# Reading the interface between a minibinder and a DUF5655 protein

The starting design is a 66-residue helical minibinder with an N-terminal loop, and it has no reliably predicted position on its target, a bacterial DUF5655 domain-containing protein (possibly one domain of it).

Target sequence: MSEDELFSNKASNVYEIYSKILDLLKEIGAFEIEFKKTSIHLLNKSSFGGVHPKKKWLDFNLVTNHQIEHEKITKIEQVSKKRFHNNFRFHNVDELNQEFLILLKESYQLMC

Starting binder sequence: QPLIQDNLSDEENRERYFELLRRMYRRRGARFALRFLLKQAANAPESQKAAYLEIIARFLRFIARQ

Predicted complex (target, then binder):
């Protein structure tokens, strides 16, 4: 599944949000991208994030080792004692704020 | 800041969309950006087809000037 196939039938802001997340990550460090059938996995040495394009928004999963708070989180799943999967729902690129950047960097560093 | 909903009859949305295409071109090149644009145009409702055709023409001129 190519990158354009995941985004081309969705609102253009969905790709805009994804592209901004990649820009933020390039300032953090090297990472790898795995394209799946309906999602994209972001890896340092292991997966720290998952991108799930939807029709009019982007769902983004972020791995943390502690409970976090952010206004765009829609669901938190504790998958083990020290691992949390945090689902963010973004409708606009402006929602990728400094608090999100801090969390993104922490998750990237955790999964090295 | 209005959410971009692919209403490209609106001038502000067209300019923001074109800026997205320019960033896409810079990051991934002409082939990727054109494939993205053409697939969006093909999937667009009939009311938006004319706006997409104008954007396609404008983007081709942009590429030619690079």
């Amino acid at each position: 599944m190519s990158e354009d196939e995941l985004f081309s039938n969705k609102a253009s802001n969905v790709y805009e949000i994804y592209s901004k997340i990649l820009d933020l990550l390039k300032e953090i460090g090297a990472f790898e991208i795995e394209f799946k059938k309906t999602s994209i996995h972001l890896l340092n040495k292991s997966s720290f994030g998952g991108v799930h394009p939807k029709k009019k928004w982007l769902d983004f999963n972020l791995v943390t080792n502690h409970q976090i708070e952010h206004e765009k989180i829609t669901k938190i799943e504790q998958v083990s004692k020290k691992r949390f999967h945090n689902n963010f729902r973004f409708h606009n690129v402006d929602e990728l704020n400094q608090e999100f950047l801090i969390l993104l960097k922490e998750s990237y560093q955790l999964m090295c | 800041q209005p959410l971009i909903q692919d209403n490209l009859s609106d001038e502000e949305n067209r300019e923001r969309y074109f800026e997205l295409l320019r960033r896409m071109y810079r990051r991934r090149g002409a082939r990727f950006a054109l494939r993205f644009l053409l697939k969006q145009a093909a999937n667009a409702p009939e009311s938006q087809k004319a706006a997409y055709l104008e954007i396609i023409a404008r983007f081709l001129r942009f590429i030619a000037r690079q």

All structures and binding changes here are computed, not measured at the bench. Each variant makes replacements in the parent sequence, meaning the best binder design up to that point.

## The loop and the helical face

Imagine a binder that differs from the start only by Pro2→Gly/Arg28→Ala. How would its affinity compare?

Its predicted affinity is far higher, and it becomes the parent sequence. The binder now takes a definite position, with Ala28 in its first helix against target Glu3, while Gly2 in its loop makes no lasting contact. A small side chain at 28 may let the helix approach, or glycine may relax the loop, but neither replacement is tested alone.

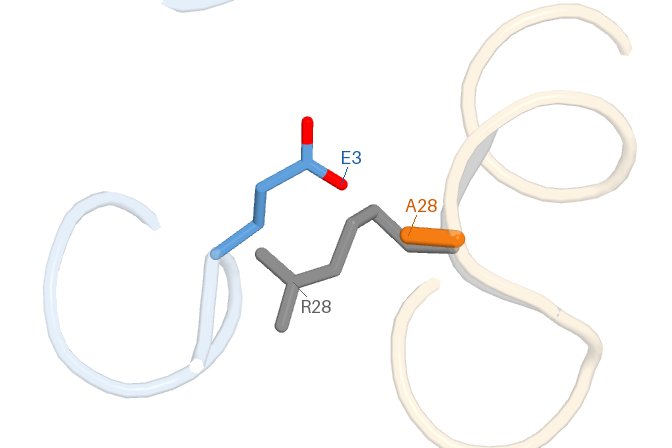
Arg28→Ala near target Glu3, with the old binder laid onto the new pose, the old side chain gray, the new one orange and the target blue. Throughout, dashed lines are the polar contacts of just the one model drawn; the discussion ignores those that don't recur across predictions.

If the Phe32→His variant were made, would it lose grip on the target?

Yes, its predicted grip loosens greatly, and Phe32 stays. From the binder's second helix, the phenyl ring nestles among target Glu3, Asp4, Phe7 and Tyr15. With histidine, no dependable pose emerges. A smaller, more polar ring probably covers this partly aromatic patch poorly.

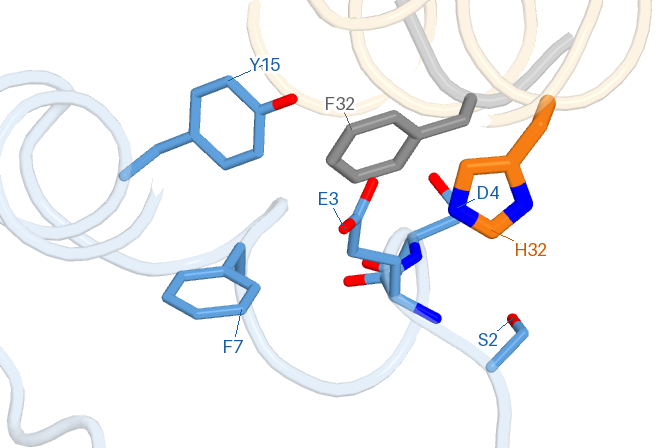
Phe32→His beside target Glu3, Asp4, Phe7 and Tyr15.

How does Leu3→Asp/Tyr17→Phe stack up against the parent sequence?

It falls behind in predicted binding and is dropped. Binder position 3, in the loop, still touches target Asn13, and position 17, in the first helix, still touches target Ser12, so the contacts do not explain the decline. Either the added charge or the missing hydroxyl could contribute.

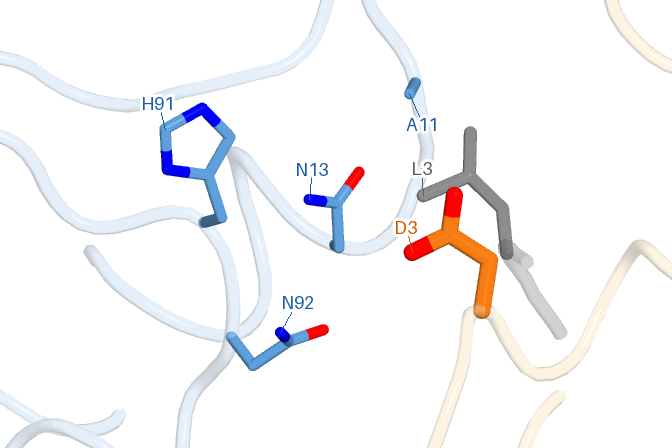
Leu3→Asp near target Ala11, Asn13, His91 and Asn92.

In what direction, if any, would Arg23→Lys move binding?

Predicted binding moves upward, and Lys23 joins the parent sequence. Arginine at this first-helix position only grazes target Tyr15 and Ser19, whereas lysine forms a salt bridge with target Asp23. Both are positive, so the gain probably comes from where the shorter side chain places its charge.

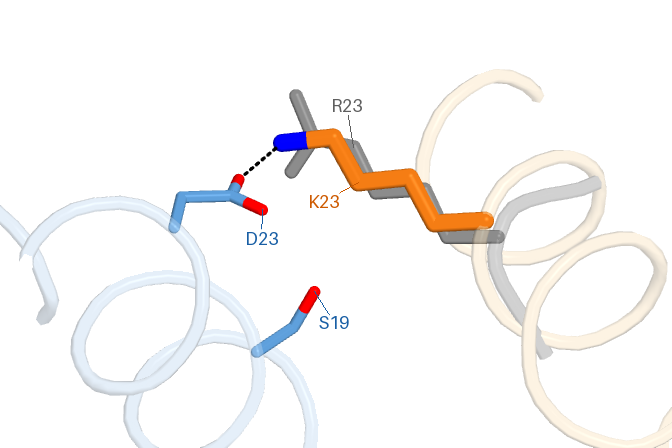
Arg23→Lys with target Ser19 and Asp23.

## Along the target's loop and adjoining helix

Suppose the only difference from the parent sequence is Lys39→Asn/Gln40→Asn. How would affinity compare?

Modelled affinity is lower, and the variant is set aside. In the binder's second helix, Lys39 lies against target Ser8 and Asn9, and Gln40 hydrogen-bonds to the backbone of target Lys10. Asn39 gains a bond to the backbone of target Ser8, but Asn40 merely brushes target Lys10 and Ser12, and contacts shift elsewhere too. Asparagine may be too short at 40, although the pair leaves the cause open.

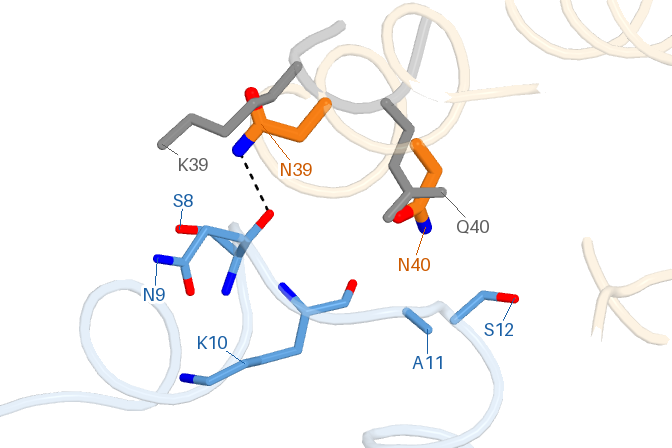
Lys39→Asn/Gln40→Asn along target Ser8 through Ser12.

Would Leu20→Phe/Arg27→Lys cost the binder its grip?

Yes, the modelled grip is far looser, and neither replacement is kept. On the binder's first helix, Leu20 rests against target Ser12, Tyr15 and Glu16. Binder Arg27 hydrogen-bonds to target Ser19, leans on Leu22 and pairs with Asp23, despite the target's nearby positive Lys26. The variant cannot be placed with confidence. Phenylalanine may crowd the interface, or lysine may fail to reproduce the bonding of arginine's broad tip.

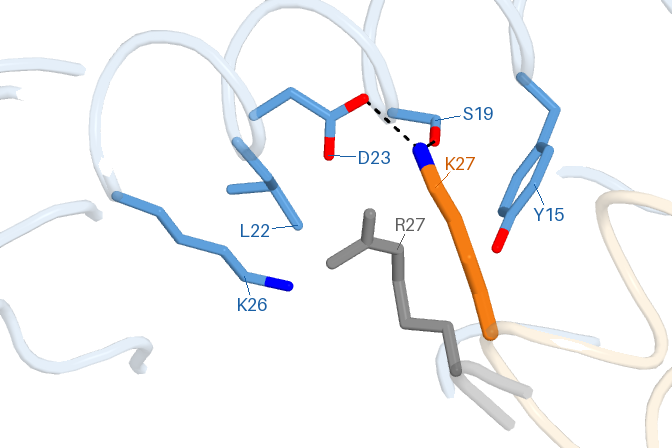
Arg27→Lys among target Tyr15, Ser19, Leu22, Asp23 and Lys26.

Where does Phe36→Leu stand against the parent sequence?

It is roughly level in predicted binding, so the parent sequence is unchanged. Either side chain reaches target Ser12 from the second helix, suggesting that a ring is dispensable here. Elsewhere, gains and losses may cancel: binder Leu3 picks up target Asn92, binder Gln5 shifts toward target Asn13, and binder Leu20 leaves target Ser12.

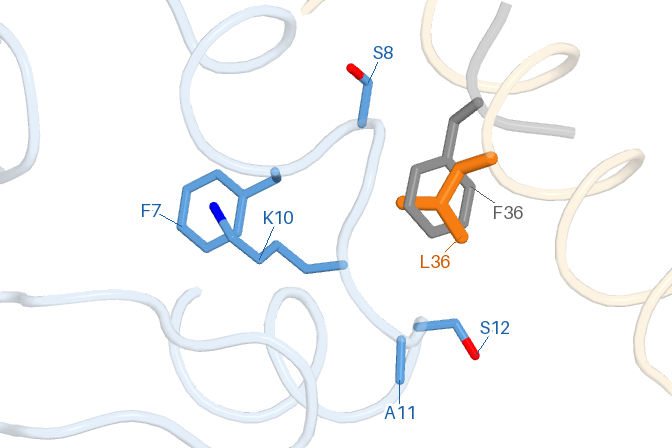
Phe36→Leu near target Phe7, Ser8 and Ser12.

Which way, if at all, would Lys39→Glu shift binding?

Computed binding shifts downward, and glutamate is not adopted. Like lysine, it lies against target Ser8 and Asn9, and it adds hydrogen bonds to the former and to the backbone of the latter. These contacts do not account for the loss. A negative charge may be unwelcome near the target's acidic N-terminal helix, or costly to remove from water.

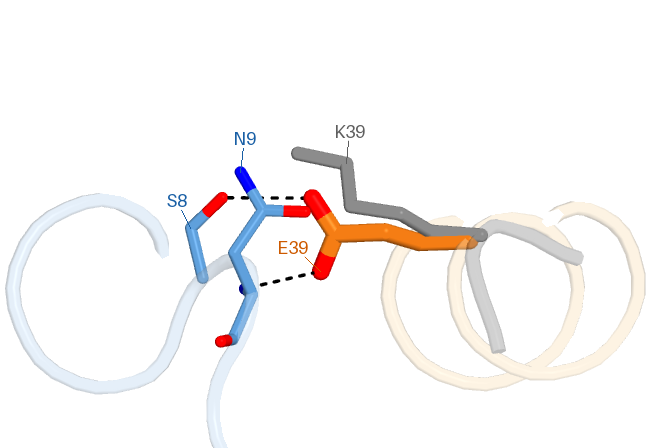
Lys39→Glu with target Ser8 and Asn9.

## The binder's N-terminus

Picture the parent sequence with Gln1→His/Gln5→Arg. What happens to its affinity?

Expected affinity is lower, and the pair is discarded. Binder Gln1 skims target Asn92, while His1 finds no steady partner. Binder Gln5 touches target Ala11 and hydrogen-bonds to Ser12, whereas Arg5 forms salt bridges with target Glu16 and Asp94. Binder Leu3 also loses target Asn13. The new ion pairs may draw the loop out of a better fit, though His1 could share the blame.

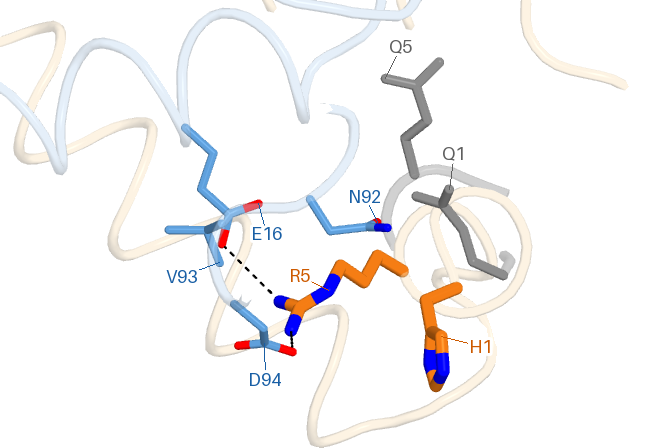
Gln1→His/Gln5→Arg near target Glu16, Asn92 and Asp94, with the old binder laid onto the new pose.

## Around the target's aromatic patch

Would the binder hold less tightly with Met24→Val/Phe32→Asn?

Yes, its predicted hold is far weaker, and the parent sequence stands. Met24, on the binder's first helix, and Phe32 both meet target Tyr15, with Phe32 also covering target Glu3, Asp4 and Phe7. The variant has no settled pose. Shrinking both side chains probably removes hydrophobic contact, but valine's own effect is unknown.

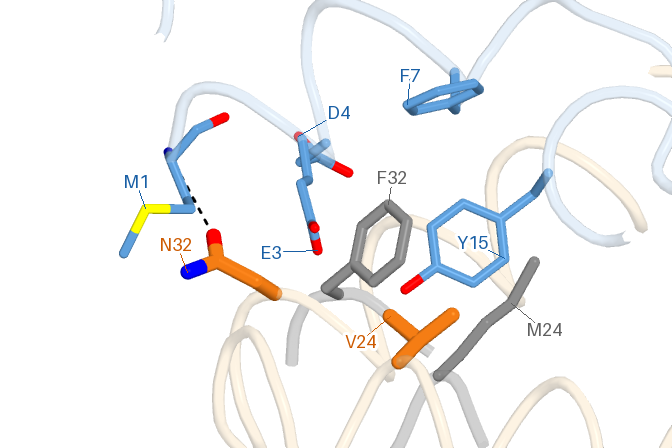
Met24→Val/Phe32→Asn around target Glu3, Asp4, Phe7 and Tyr15.

How does Phe32→Tyr measure up to the parent sequence?

It lands far behind in modelled binding and is rejected. Phenylalanine's fit against target Glu3, Asp4, Phe7 and Tyr15 gives way to an uncertain placement. Tyrosine adds only a hydroxyl, which may lack room or a bonding partner. Together with the histidine and asparagine variants, this suggests that the site prefers a wholly nonpolar side chain.

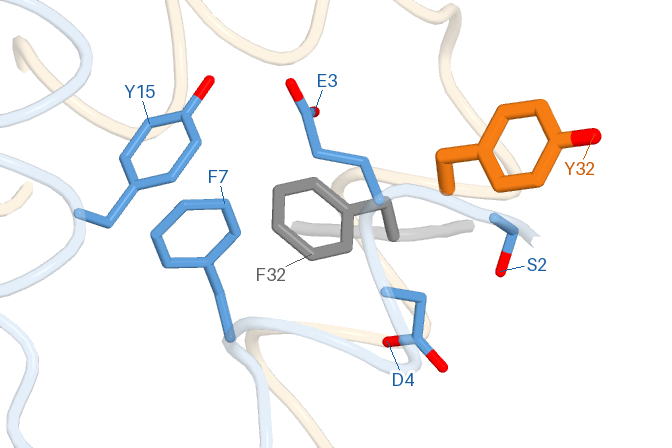
Phe32→Tyr beside target Glu3, Asp4, Phe7 and Tyr15.

In what direction, if any, would Phe36→Leu/Lys39→Asn take binding?

Predicted binding rises sharply, and both replacements enter the parent sequence. Where binder Phe36 meets only target Ser12, Leu36 now also reaches Phe7 and Ser8. Binder Asn39 keeps just a light touch on target Ser8 and Asn9. Elsewhere, binder Leu3 gains target Asn92 and binder Gln5 turns toward target Asn13, much as with Phe36→Leu alone.

Leu36 by itself makes little difference, so Asn39 matters in this setting, even though it fares poorly alongside Asn40. Shortening residue 39 may let leucine settle closer to the target. Asn39 is never tried alone, so whether it needs Leu36 is unresolved.

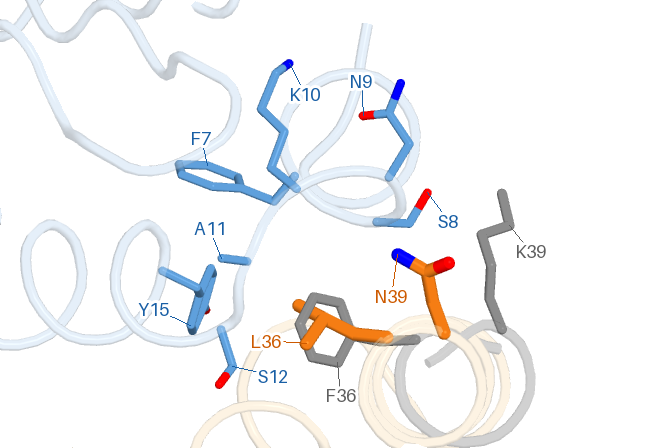
Phe36→Leu/Lys39→Asn near target Phe7, Ser8, Asn9 and Ser12.

## Polar contacts around the core

Consider a version that differs from the parent sequence only by Gln5→His. How would its affinity compare?

Computed affinity is lower, so Gln5 remains. This loop glutamine now lies against target Ser12 and Asn13, hydrogen-bonding to the backbone and side chain of Asn13. Histidine still touches target Asn13 but bonds to Ser12 instead, and binder Tyr17 loses its own bond to that serine. The rigid ring seems unable to mimic glutamine's flexible amide.

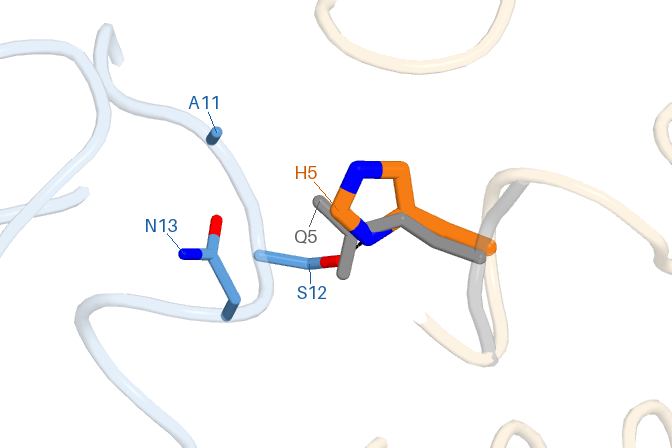
Gln5→His with target Ala11, Ser12 and Asn13.

If Gln5→Ala were made, would the grip slacken?

Yes, the predicted grip slackens greatly, and alanine is not retained. It cannot make glutamine's hydrogen bonds to target Asn13 and scarcely reaches Ser12. Binder Arg16 also loses its salt bridge to target Glu16, and binder Tyr17 its bond to target Ser12. Gln5 therefore appears to help position the first helix as well as the loop.

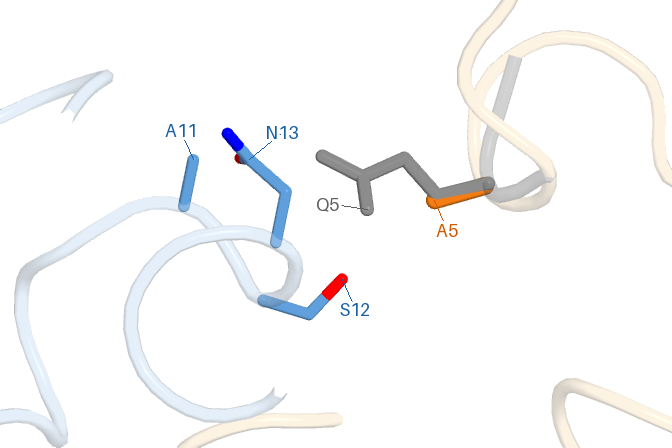
Gln5→Ala with target Ala11, Ser12 and Asn13.

How does Arg35→His fare against the parent sequence?

It trails far behind in predicted binding, and Arg35 stays. This second-helix arginine lies along target Asp4 and forms a salt bridge with it. Histidine touches and hydrogen-bonds to target Asp4 and Ser8, but it is mostly uncharged at neutral pH and probably cannot replace that attraction. Binder Leu3 also leaves target Asn92, and binder Gln40 loses its bond to the backbone of target Ser12.

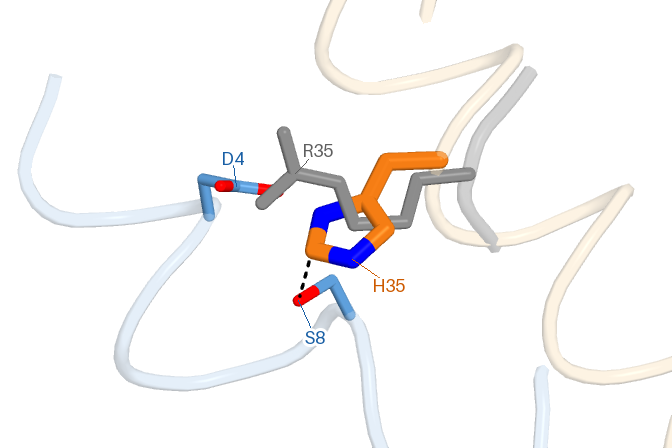
Arg35→His with target Asp4 and Ser8.

Which way, if any, would Met24→Arg/Arg27→Met move binding?

Modelled binding drops steeply, and the swap is not carried forward. In the parent sequence, Met24 meets target Tyr15, while Arg27 engages target Ser19, Leu22 and Asp23. Exchanging them preserves composition but leaves no trustworthy pose. It plausibly puts charge into a hydrophobic contact while removing it from beside an acid, though these effects cannot be separated.

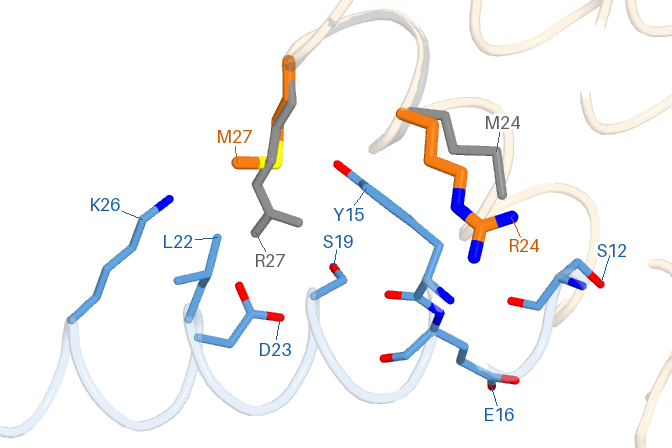
Met24→Arg/Arg27→Met near target Tyr15, Ser19, Leu22 and Asp23.

## The interface as a whole

The best design carries Pro2→Gly/Arg23→Lys/Arg28→Ala/Phe36→Leu/Lys39→Asn. It has a confidently modelled interface and is predicted to bind far better than the start.

Final binder sequence: QGLIQDNLSDEENRERYFELLRKMYRRAGARFALRLLLNQAANAPESQKAAYLEIIARFLRFIARQ

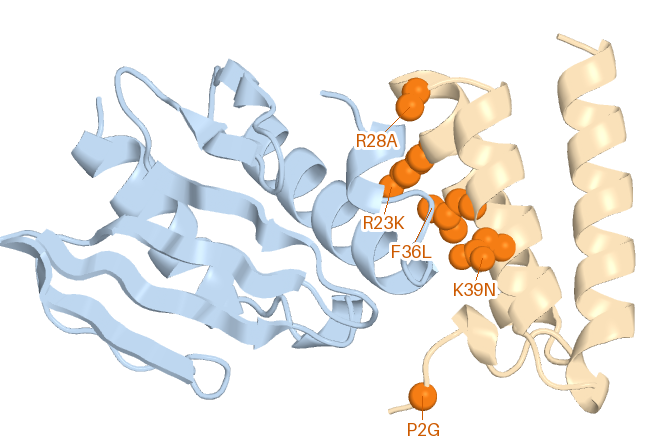
The final complex, with the target pale blue, the binder pale orange and side chains that differ from the start as orange spheres.

The predictions favor a nonpolar center on the binder: phenylalanine at 32 against target Phe7 and Tyr15, flanked by Met24 and Leu36, the latter paired with a short asparagine at 39. Small residues at binder positions 2 and 28 are favored as a pair.

Around that center, they favor well-placed positive charges, with binder Arg35 facing target Asp4 and binder Lys23 and Arg27 facing target Asp23. In the binder's loop, glutamine at 5 supplies an amide for target Asn13.

They disfavor polar groups at binder position 32, histidine at 35, glutamate at 39, replacing Gln5, and exchanging the nonpolar and charged residues at 24 and 27. Extra hydrogen bonds or salt bridges are no guarantee of better predicted binding, especially when they come at the expense of existing contacts.